Client: My target is a carboxymuconolactone decarboxylase family protein from Actinomycetota, possibly just one domain of it. The site is mostly helical, with some adjoining loops, and the binder is a nanobody.

Target sequence: MPRIPAVDTATLDGQLAELAQDPFYGILAHRPEILEAWFRLDKVFFGPSSKLPNELKEEGRRALAQGAGCRLCASFGQPRDEYADRRESLAVTFAQMVLEDHRSIDDRTFDLLREDFTDEEIVELVSWLCFKLGSNVFGSLMRLAPGTEEQIRAYAEFVATG

Starting nanobody: EVQLVESGGGLVQTGGSLRLSCTASGSISLFLNMGWYRQVPGTQYELVAGIAFDDTLKYEDSVKGRFTISRDNAKNTLYLQMNSLKPEDTGMYYCAGLNHLLYKKSWGQGTQVTVSS

The predicted pose of the binder on its target:
């Protein structure tokens, strides 16, 4: 049971009402201005200005979600065990280091990232992981349940085509 | 569920113009992107014109310079201005919007565009 009930969707316009059926956004909708800003930031990461592949960012998110305490977030897939793509491997390893203890990350780690990523890409990666870690902590604090089968299936289809 | 309703289709002569409208039952500013798709009889759907939430535009090559996509967030309406129409532009035109957070694409019912010689 979530610690705060989702907003009654009858009080929201059509698309917001549909979005608020998701437990995360349904709770966030108690603060509609915060919801809108959160949603806009999410769109930037998936939008045409993004410098990083969505699949790479998604593997990073999956890695964070396994240890950040949000059952909803974790239910949207496990990171892979191995990566043929060096950039994906580095991104997932970095995400695991951020989850474990971001304060232990030093210049050597960033030297490794710069071998395969531009400054723009590193800033996007760090911003993405920070944003998703915050989302995971929110979901944990609110005690969100795992996604429904329908939600998990829709997510999987979106990632495969996106 | 957000519903999309297209209008503005019809019969027009080669060289003519039409303006399609797509009105949403809710806020279109929440879509990651919106677009116009067309289906020519016996063919698959193809993207004609798209607009992302940040106003980044995309056009199919055959319509560049002739078609203009735009939107009015205050009216929750997407537009397609279609100029210099050709018989090849004949088809059913659909409005669609992608909500990336719900992992869902919303579609309209379509509006017929027929371009005669």
């Amino acid at each position: 049971m979530p610690r705060i009930p989702a907003v009654d969707t009858a009080t929201l316009d059509g698309q917001l009402a549909e979005l608020a059926q998701d437990p995360f956004y349904g709770i966030l909708a108690h603060r509609p201005e915060i919801l809108e800003a959160w949603f806009r930031l999410d769109k930037v990461f998936f939008g045409p200005s993004s410098k990083l592949p969505n699949e790479l960012k998604e593997e990073g998110r999956r890695a964070l979600a396994q240890g950040a305490g949000c059952r909803l977030c974790a239910s949207f897939g496990q990171p892979r065990d191995e990566y043929a793509d060096r950039r994906e491997s580095l991104a997932v390893t970095f995400a695991q280091m951020v989850l474990e203890d971001h304060r232990s990350i030093d210049d050597r780690t960033f030297d490794l990232l710069r071998e395969d990523f531009t400054d723009e890409e590193i800033v996007e990666l760090v911003s993405w992981l920070c944003f998703k870690l915050g989302s995971n902590v929110f979901g944990s604090l609110m005690r969100l349940a795992p996604g429904t089968e329908e939600q998990i299936r829709a997510y999987a289809e979106f990632v495969a085509t996106g | 569920e957000v519903q999309l309703v297209e209008s503005g289709g019809g019969l027009v002569q080669t060289g003519g113009s039409l303006r399609l409208s797509c009105t949403a039952s809710g806020s279109i500013s929440l879509f990651l992107n919106m677009g116009w798709y067309r289906q020519v009889p016996g063919t698959q759907y193809e993207l004609v014109a798209g607009i992302a939430f940040d106003d980044t535009l995309k056009y199919e090559d055959s319509v560049k310079g002739r078609f203009t996509i735009s939107r009015d967030n205050a009216k929750n309406t997407l537009y397609l201005q279609m100029n210099s129409l050709k018989p090849e532009d004949t088809g059913m035109y659909y409005c669609a919007g992608l909500n990336h957070l719900l992992y869902k694409k919303s579609w309209g019912q379509g509006t017929q565009v027929t371009v005669s010689s």

Consultant: All structures and binding outcomes here are computational predictions, evaluated in silico rather than measured. Numbering runs sequentially along each chain, with no antibody scheme. The site mixes hydrophobic target residues, such as Leu19, Phe39 and Phe158, with charged ones, such as Glu18, Asp42 and Lys43. Each candidate is compared with the baseline, the top-ranked design at that point.

Client: What does N99Y do in CDR3?

Consultant: The binder's Asn99 only grazes the target's Gln15 and Leu19. The candidate ranks far worse, and the model cannot place it reliably. A bulky ring may disturb the loop that presents the neighboring contact residues.

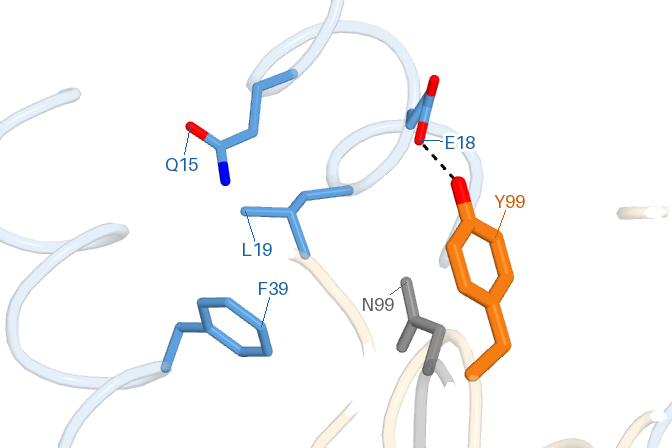
N99Y near the target's Gln15, Glu18, Leu19 and Phe39, with the old side chain gray, the new one orange and target residues blue. Throughout, dashed lines are the polar contacts of just the one model drawn; the text follows the consensus of the predictions, so the two can differ.

Client: And S29G/D54E?

Consultant: Ser29, in CDR1, hydrogen-bonds through the backbone to the target's Lys43, while Asp54, in CDR2, brushes its Pro48. The pair underperforms badly in silico, with no trustworthy placement. Glycine could loosen CDR1, but the longer glutamate might equally be responsible.

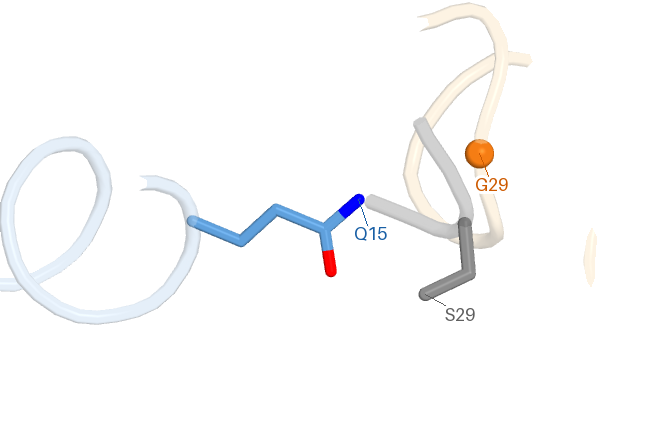
S29G beside the target's Gln15.

Client: What about L30D, in CDR1?

Consultant: Leu30 rests against the target's Gln15, Leu16 and Phe39. The modelled interaction gets much weaker, and its geometry becomes uncertain. A carboxylate probably pays dearly for shedding water beside those hydrophobic side chains.

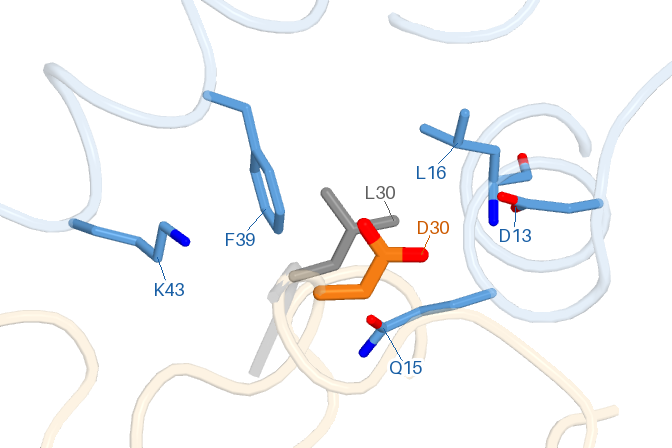
L30D laid onto the baseline's pose, with the target's Asp13, Gln15, Leu16, Phe39 and Lys43.

Client: How does L30Y/L101E fare?

Consultant: It replaces that same leucine along with CDR3's Leu101, which meets the target's Leu19, Tyr25, Phe39 and Asp42. This is predicted to be very harmful, and no dependable complex emerges. Tyrosine may crowd its surroundings, or glutamate may be repelled by Asp42; the effects cannot be separated.

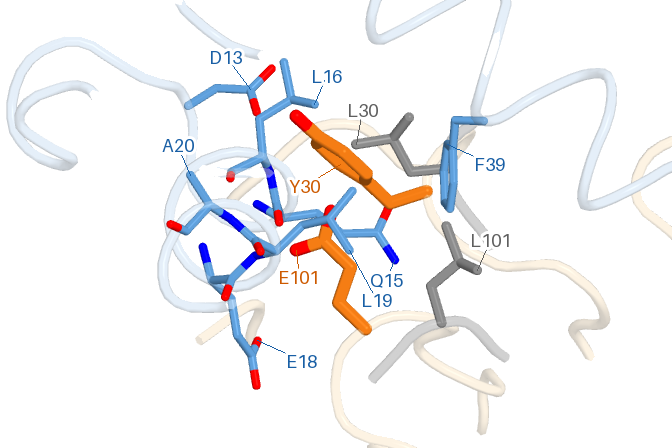
L30Y/L101E laid onto the baseline's pose, with target residues including Gln15, Leu16, Leu19 and Phe39.

Client: What happens with T56S?

Consultant: Thr56, in CDR2, lies against the target's Pro48. With serine the design ranks far worse, and where it sits is unclear. The lost methyl group may have covered the proline ring, though that hardly explains so large a drop.

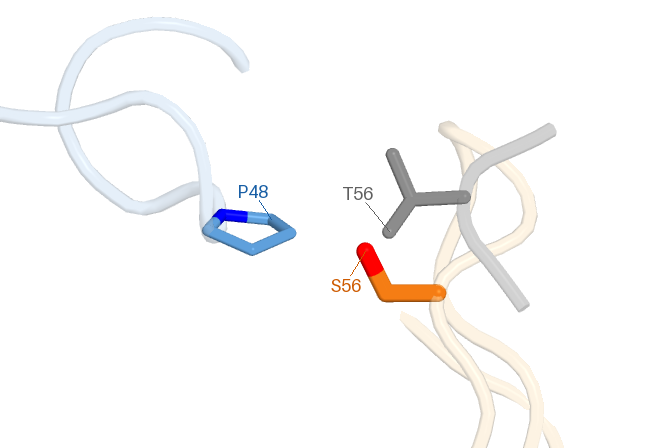
T56S next to the target's Pro48.

Client: Suppose we make S27R/Y103V?

Consultant: CDR1's Ser27 just reaches the target's Asp13 and Gln15, and CDR3's Tyr103 covers its Ala154, Tyr155 and Phe158. In silico the candidate underperforms by a wide margin and has no reliable orientation. Valine likely cannot span that aromatic patch, but the large, charged arginine could also contribute.

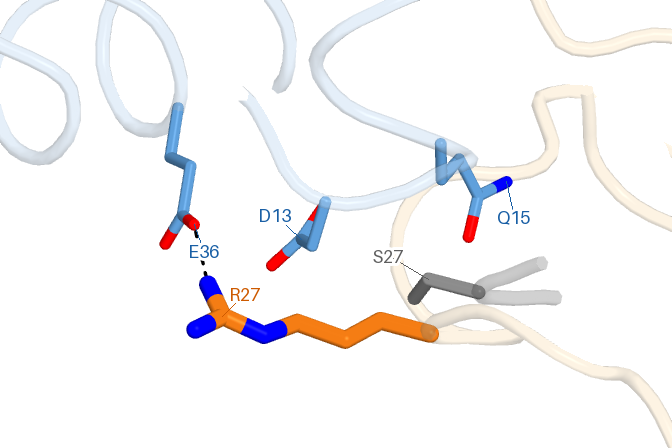
S27R with the target's Asp13, Gln15 and Glu36.

Client: And L101N?

Consultant: Here Leu101 alone changes, amid the target's Leu19, Tyr25, Phe39 and Asp42. The replacement is predicted to be strongly harmful, leaving the binding mode unresolved. Asparagine is roughly leucine's shape but polar, which suggests this spot needs hydrophobic surface. That also fits the earlier glutamate.

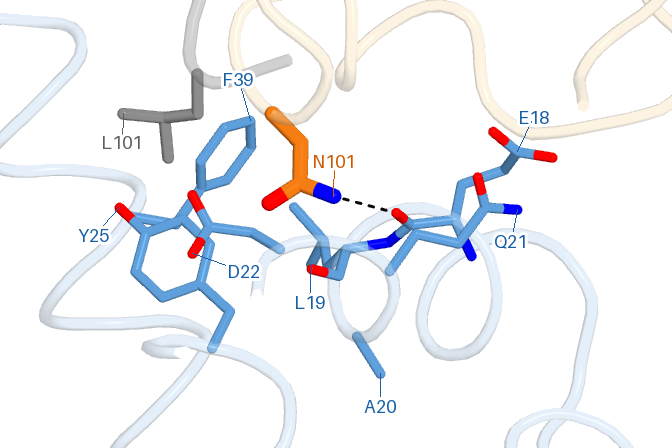
L101N among target residues including Leu19, Asp22, Tyr25 and Phe39.

Client: How about L30F/Y103H?

Consultant: Leu30 touches the target's Gln15, Leu16 and Phe39, and Tyr103 its Ala154, Tyr155 and Phe158. The pair ranks far below the baseline, without a credible docked structure. Phenylalanine may be too big, or histidine too small and polar, or both.

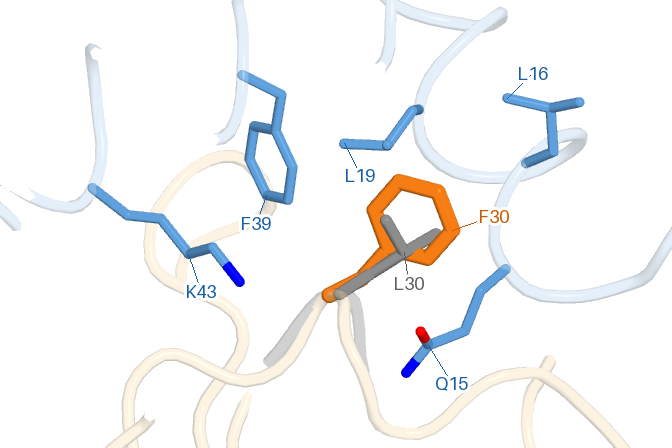
L30F with the target's Gln15, Leu16, Leu19, Phe39 and Lys43.

Client: What do you make of F53I/L98P?

Consultant: CDR2's Phe53 lies across the target's Arg40, Lys43 and Val44, while CDR3's Leu98 meets its Phe158. The modelled interaction weakens sharply, and the placement is doubtful. Isoleucine lacks a flat face for those long basic side chains, and proline could distort CDR3. Either might account for it.

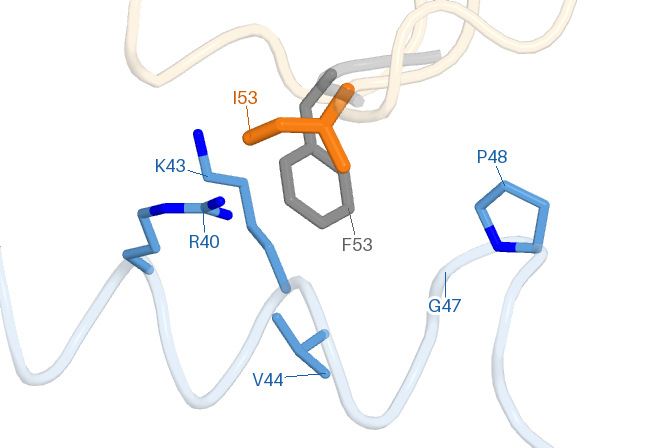
F53I laid onto the baseline's pose, with the target's Arg40, Lys43, Val44, Gly47 and Pro48.

Client: What is the effect of L102T?

Consultant: Leu102, in CDR3, leans on the target's Glu18 and Leu19. Threonine underperforms heavily in silico, and the model settles on no convincing arrangement. Being shorter and more polar, it may leave Leu19 uncovered or change the loop's shape.

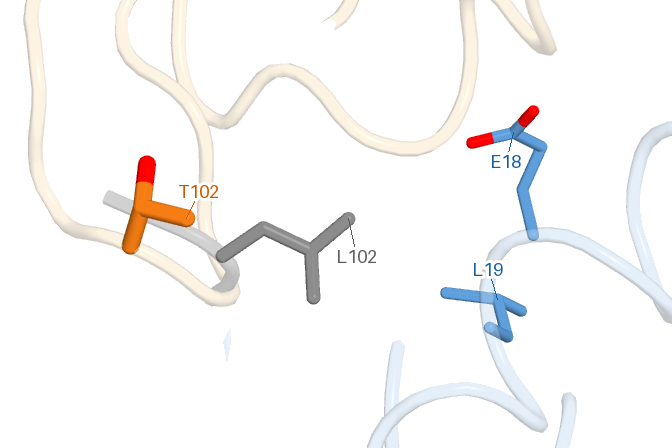
L102T beside the target's Glu18 and Leu19.

Client: And L30Y/T56D?

Consultant: These replace Leu30, by the target's Gln15, Leu16 and Phe39, and Thr56, by its Pro48. The candidate ranks much worse and cannot be positioned with any certainty. Ring bulk at 30 is again a suspect, but so is a charge against the proline.

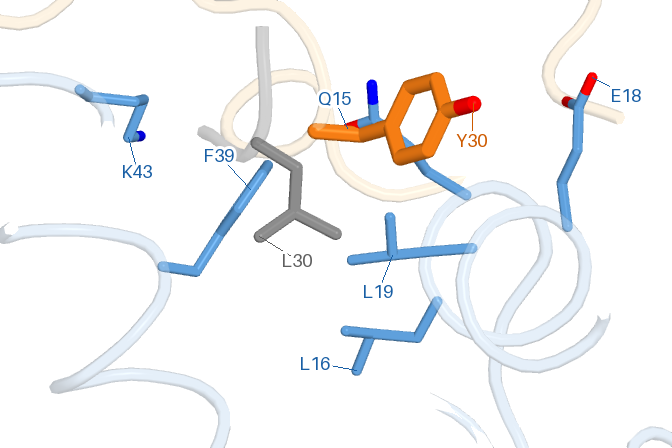
L30Y laid onto the baseline's pose, with target residues including Gln15, Leu16 and Phe39.

Client: What about L30V?

Consultant: The starting contacts are again Leu30's, with the target's Gln15, Leu16 and Phe39. This candidate far outperforms the baseline in silico and takes its place. Val30 touches Gln15, Glu18 and Leu19 instead. The binder's Ser27 gains contact with Gly14, and its Ser29 a hydrogen bond to Gln15. Meanwhile its Val2 leaves Gln15, and its His100 and Leu101 leave Asp42. A compact nonpolar side chain probably lets CDR1 settle better, consistent with the poor showing of aspartate and of the candidates carrying rings here.

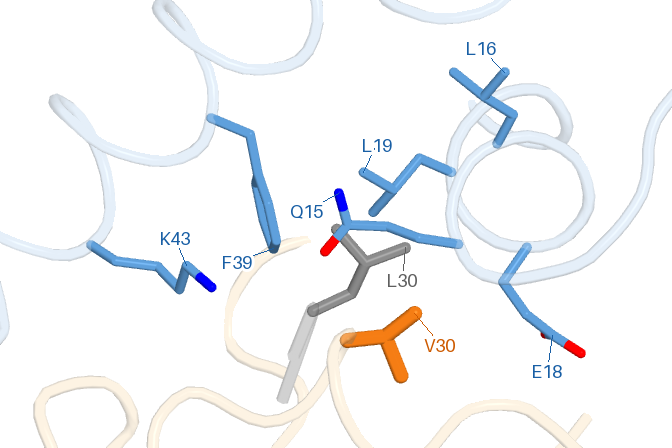
L30V with the target's Gln15, Leu16, Glu18, Leu19, Phe39 and Lys43.

Client: With Val30 in place, what does S27T/S29D do?

Consultant: Ser27 now touches the target's Gly14 and Gln15. Ser29 hydrogen-bonds to Gln15 and, through the backbone, to Lys43. The modelled interaction gets much stronger, so both replacements join the baseline. Thr27 lies against Gln15 and Glu18, while Asp29 keeps only the backbone bond. The binder's Val30 loses Gln15, and its Tyr103 loses a contact with Phe76. Threonine's methyl may improve the fit, and aspartate may complement Lys43's charge, although no salt bridge appears. Neither can be credited alone.

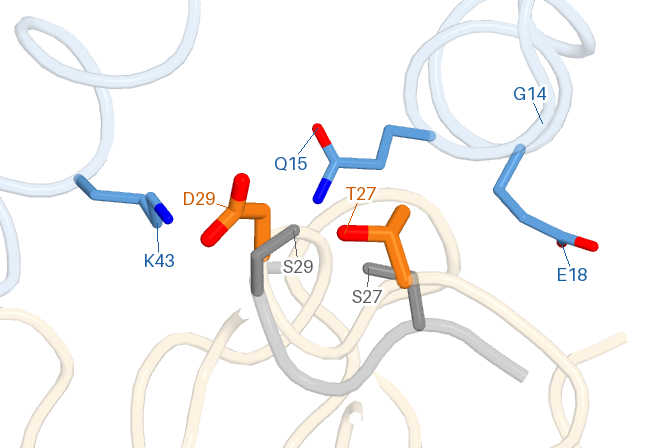
S27T/S29D with the target's Gly14, Gln15, Glu18 and Lys43.

Client: How does D54V/Y103M compare?

Consultant: In this baseline Asp54 sits against the target's Pro48, and Tyr103 still covers its Ala154, Tyr155 and Phe158. The pair is predicted to be very harmful, gives no reliable complex and is not kept. Flexible methionine may substitute poorly for a broad ring, though valine could also upset CDR2.

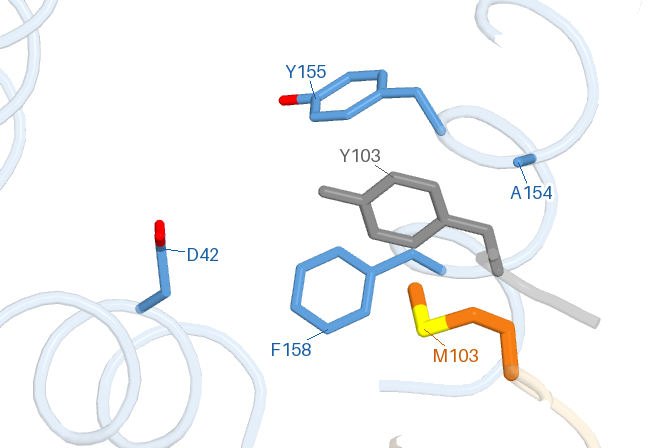
Y103M with the target's Asp42, Ala154, Tyr155 and Phe158.

Client: And T27S/V30L?

Consultant: Thr27 contacts the target's Gln15 and Glu18, and Val30 its Glu18 and Leu19. Restoring the original residues while retaining Asp29 ranks far worse, so the baseline stands. Ser27 touches and hydrogen-bonds to Gln15, and Leu30 meets Gln15, Glu18 and Leu19. Those contacts do not explain the drop, but it agrees with the earlier preference for valine and suggests Asp29 is not enough by itself.

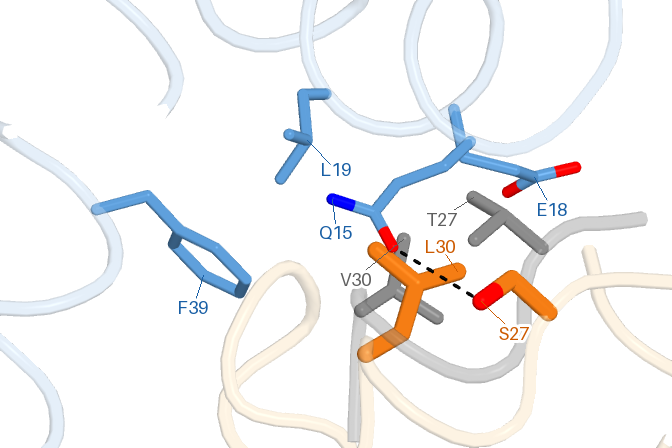
T27S/V30L with the target's Gln15, Glu18, Leu19 and Phe39.

Client: Which design comes out best overall?

Consultant: The one carrying S27T/S29D/L30V, all in CDR1. It ranks far better than the start, and its interface is predicted with confidence, though real binding remains unknown.

Final nanobody: EVQLVESGGGLVQTGGSLRLSCTASGTIDVFLNMGWYRQVPGTQYELVAGIAFDDTLKYEDSVKGRFTISRDNAKNTLYLQMNSLKPEDTGMYYCAGLNHLLYKKSWGQGTQVTVSS

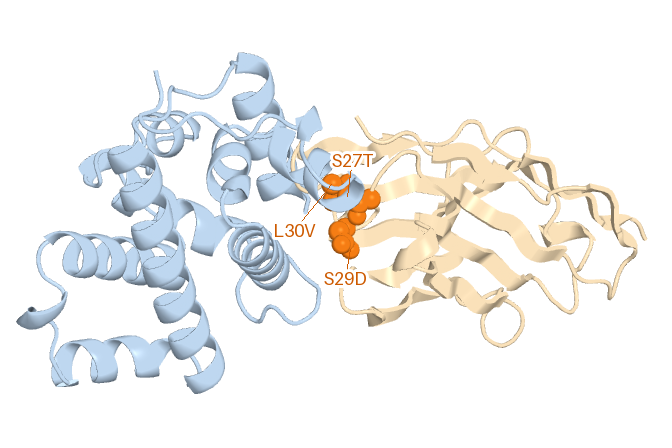
The whole final complex, with the target pale blue, the binder pale orange and the side chains that differ from the start as orange spheres.

Client: So what does this target want from a binder?

Consultant: In CDR1, the predictions favor a small hydrophobic residue at 30, against the target's Glu18 and Leu19, with Thr27 and Asp29 as a pair. In CDR2, they favor Thr56 on the target's Pro48, and the final model keeps Phe53 across Arg40, Lys43 and Val44.

In CDR3, they favor hydrophobic Leu101 by the target's Leu19 and Tyr25, and probably a large aromatic at 103 for Tyr155 and Phe158, although Tyr103 is never replaced alone. The binder's Leu32, Leu98 and His100 also meet Phe158. Two polar anchors are modelled but untested by replacement: His100 hydrogen-bonds to the target's Asp42, and Lys104 forms a salt bridge with Glu150, rather than with Glu18 as at the start.

The predictions argue against a negative charge at 30 and, less firmly, rings there. They also disfavor polar replacements for Leu101 or Leu102, tyrosine at 99 and serine at 56, so even a residue with little direct contact deserves care.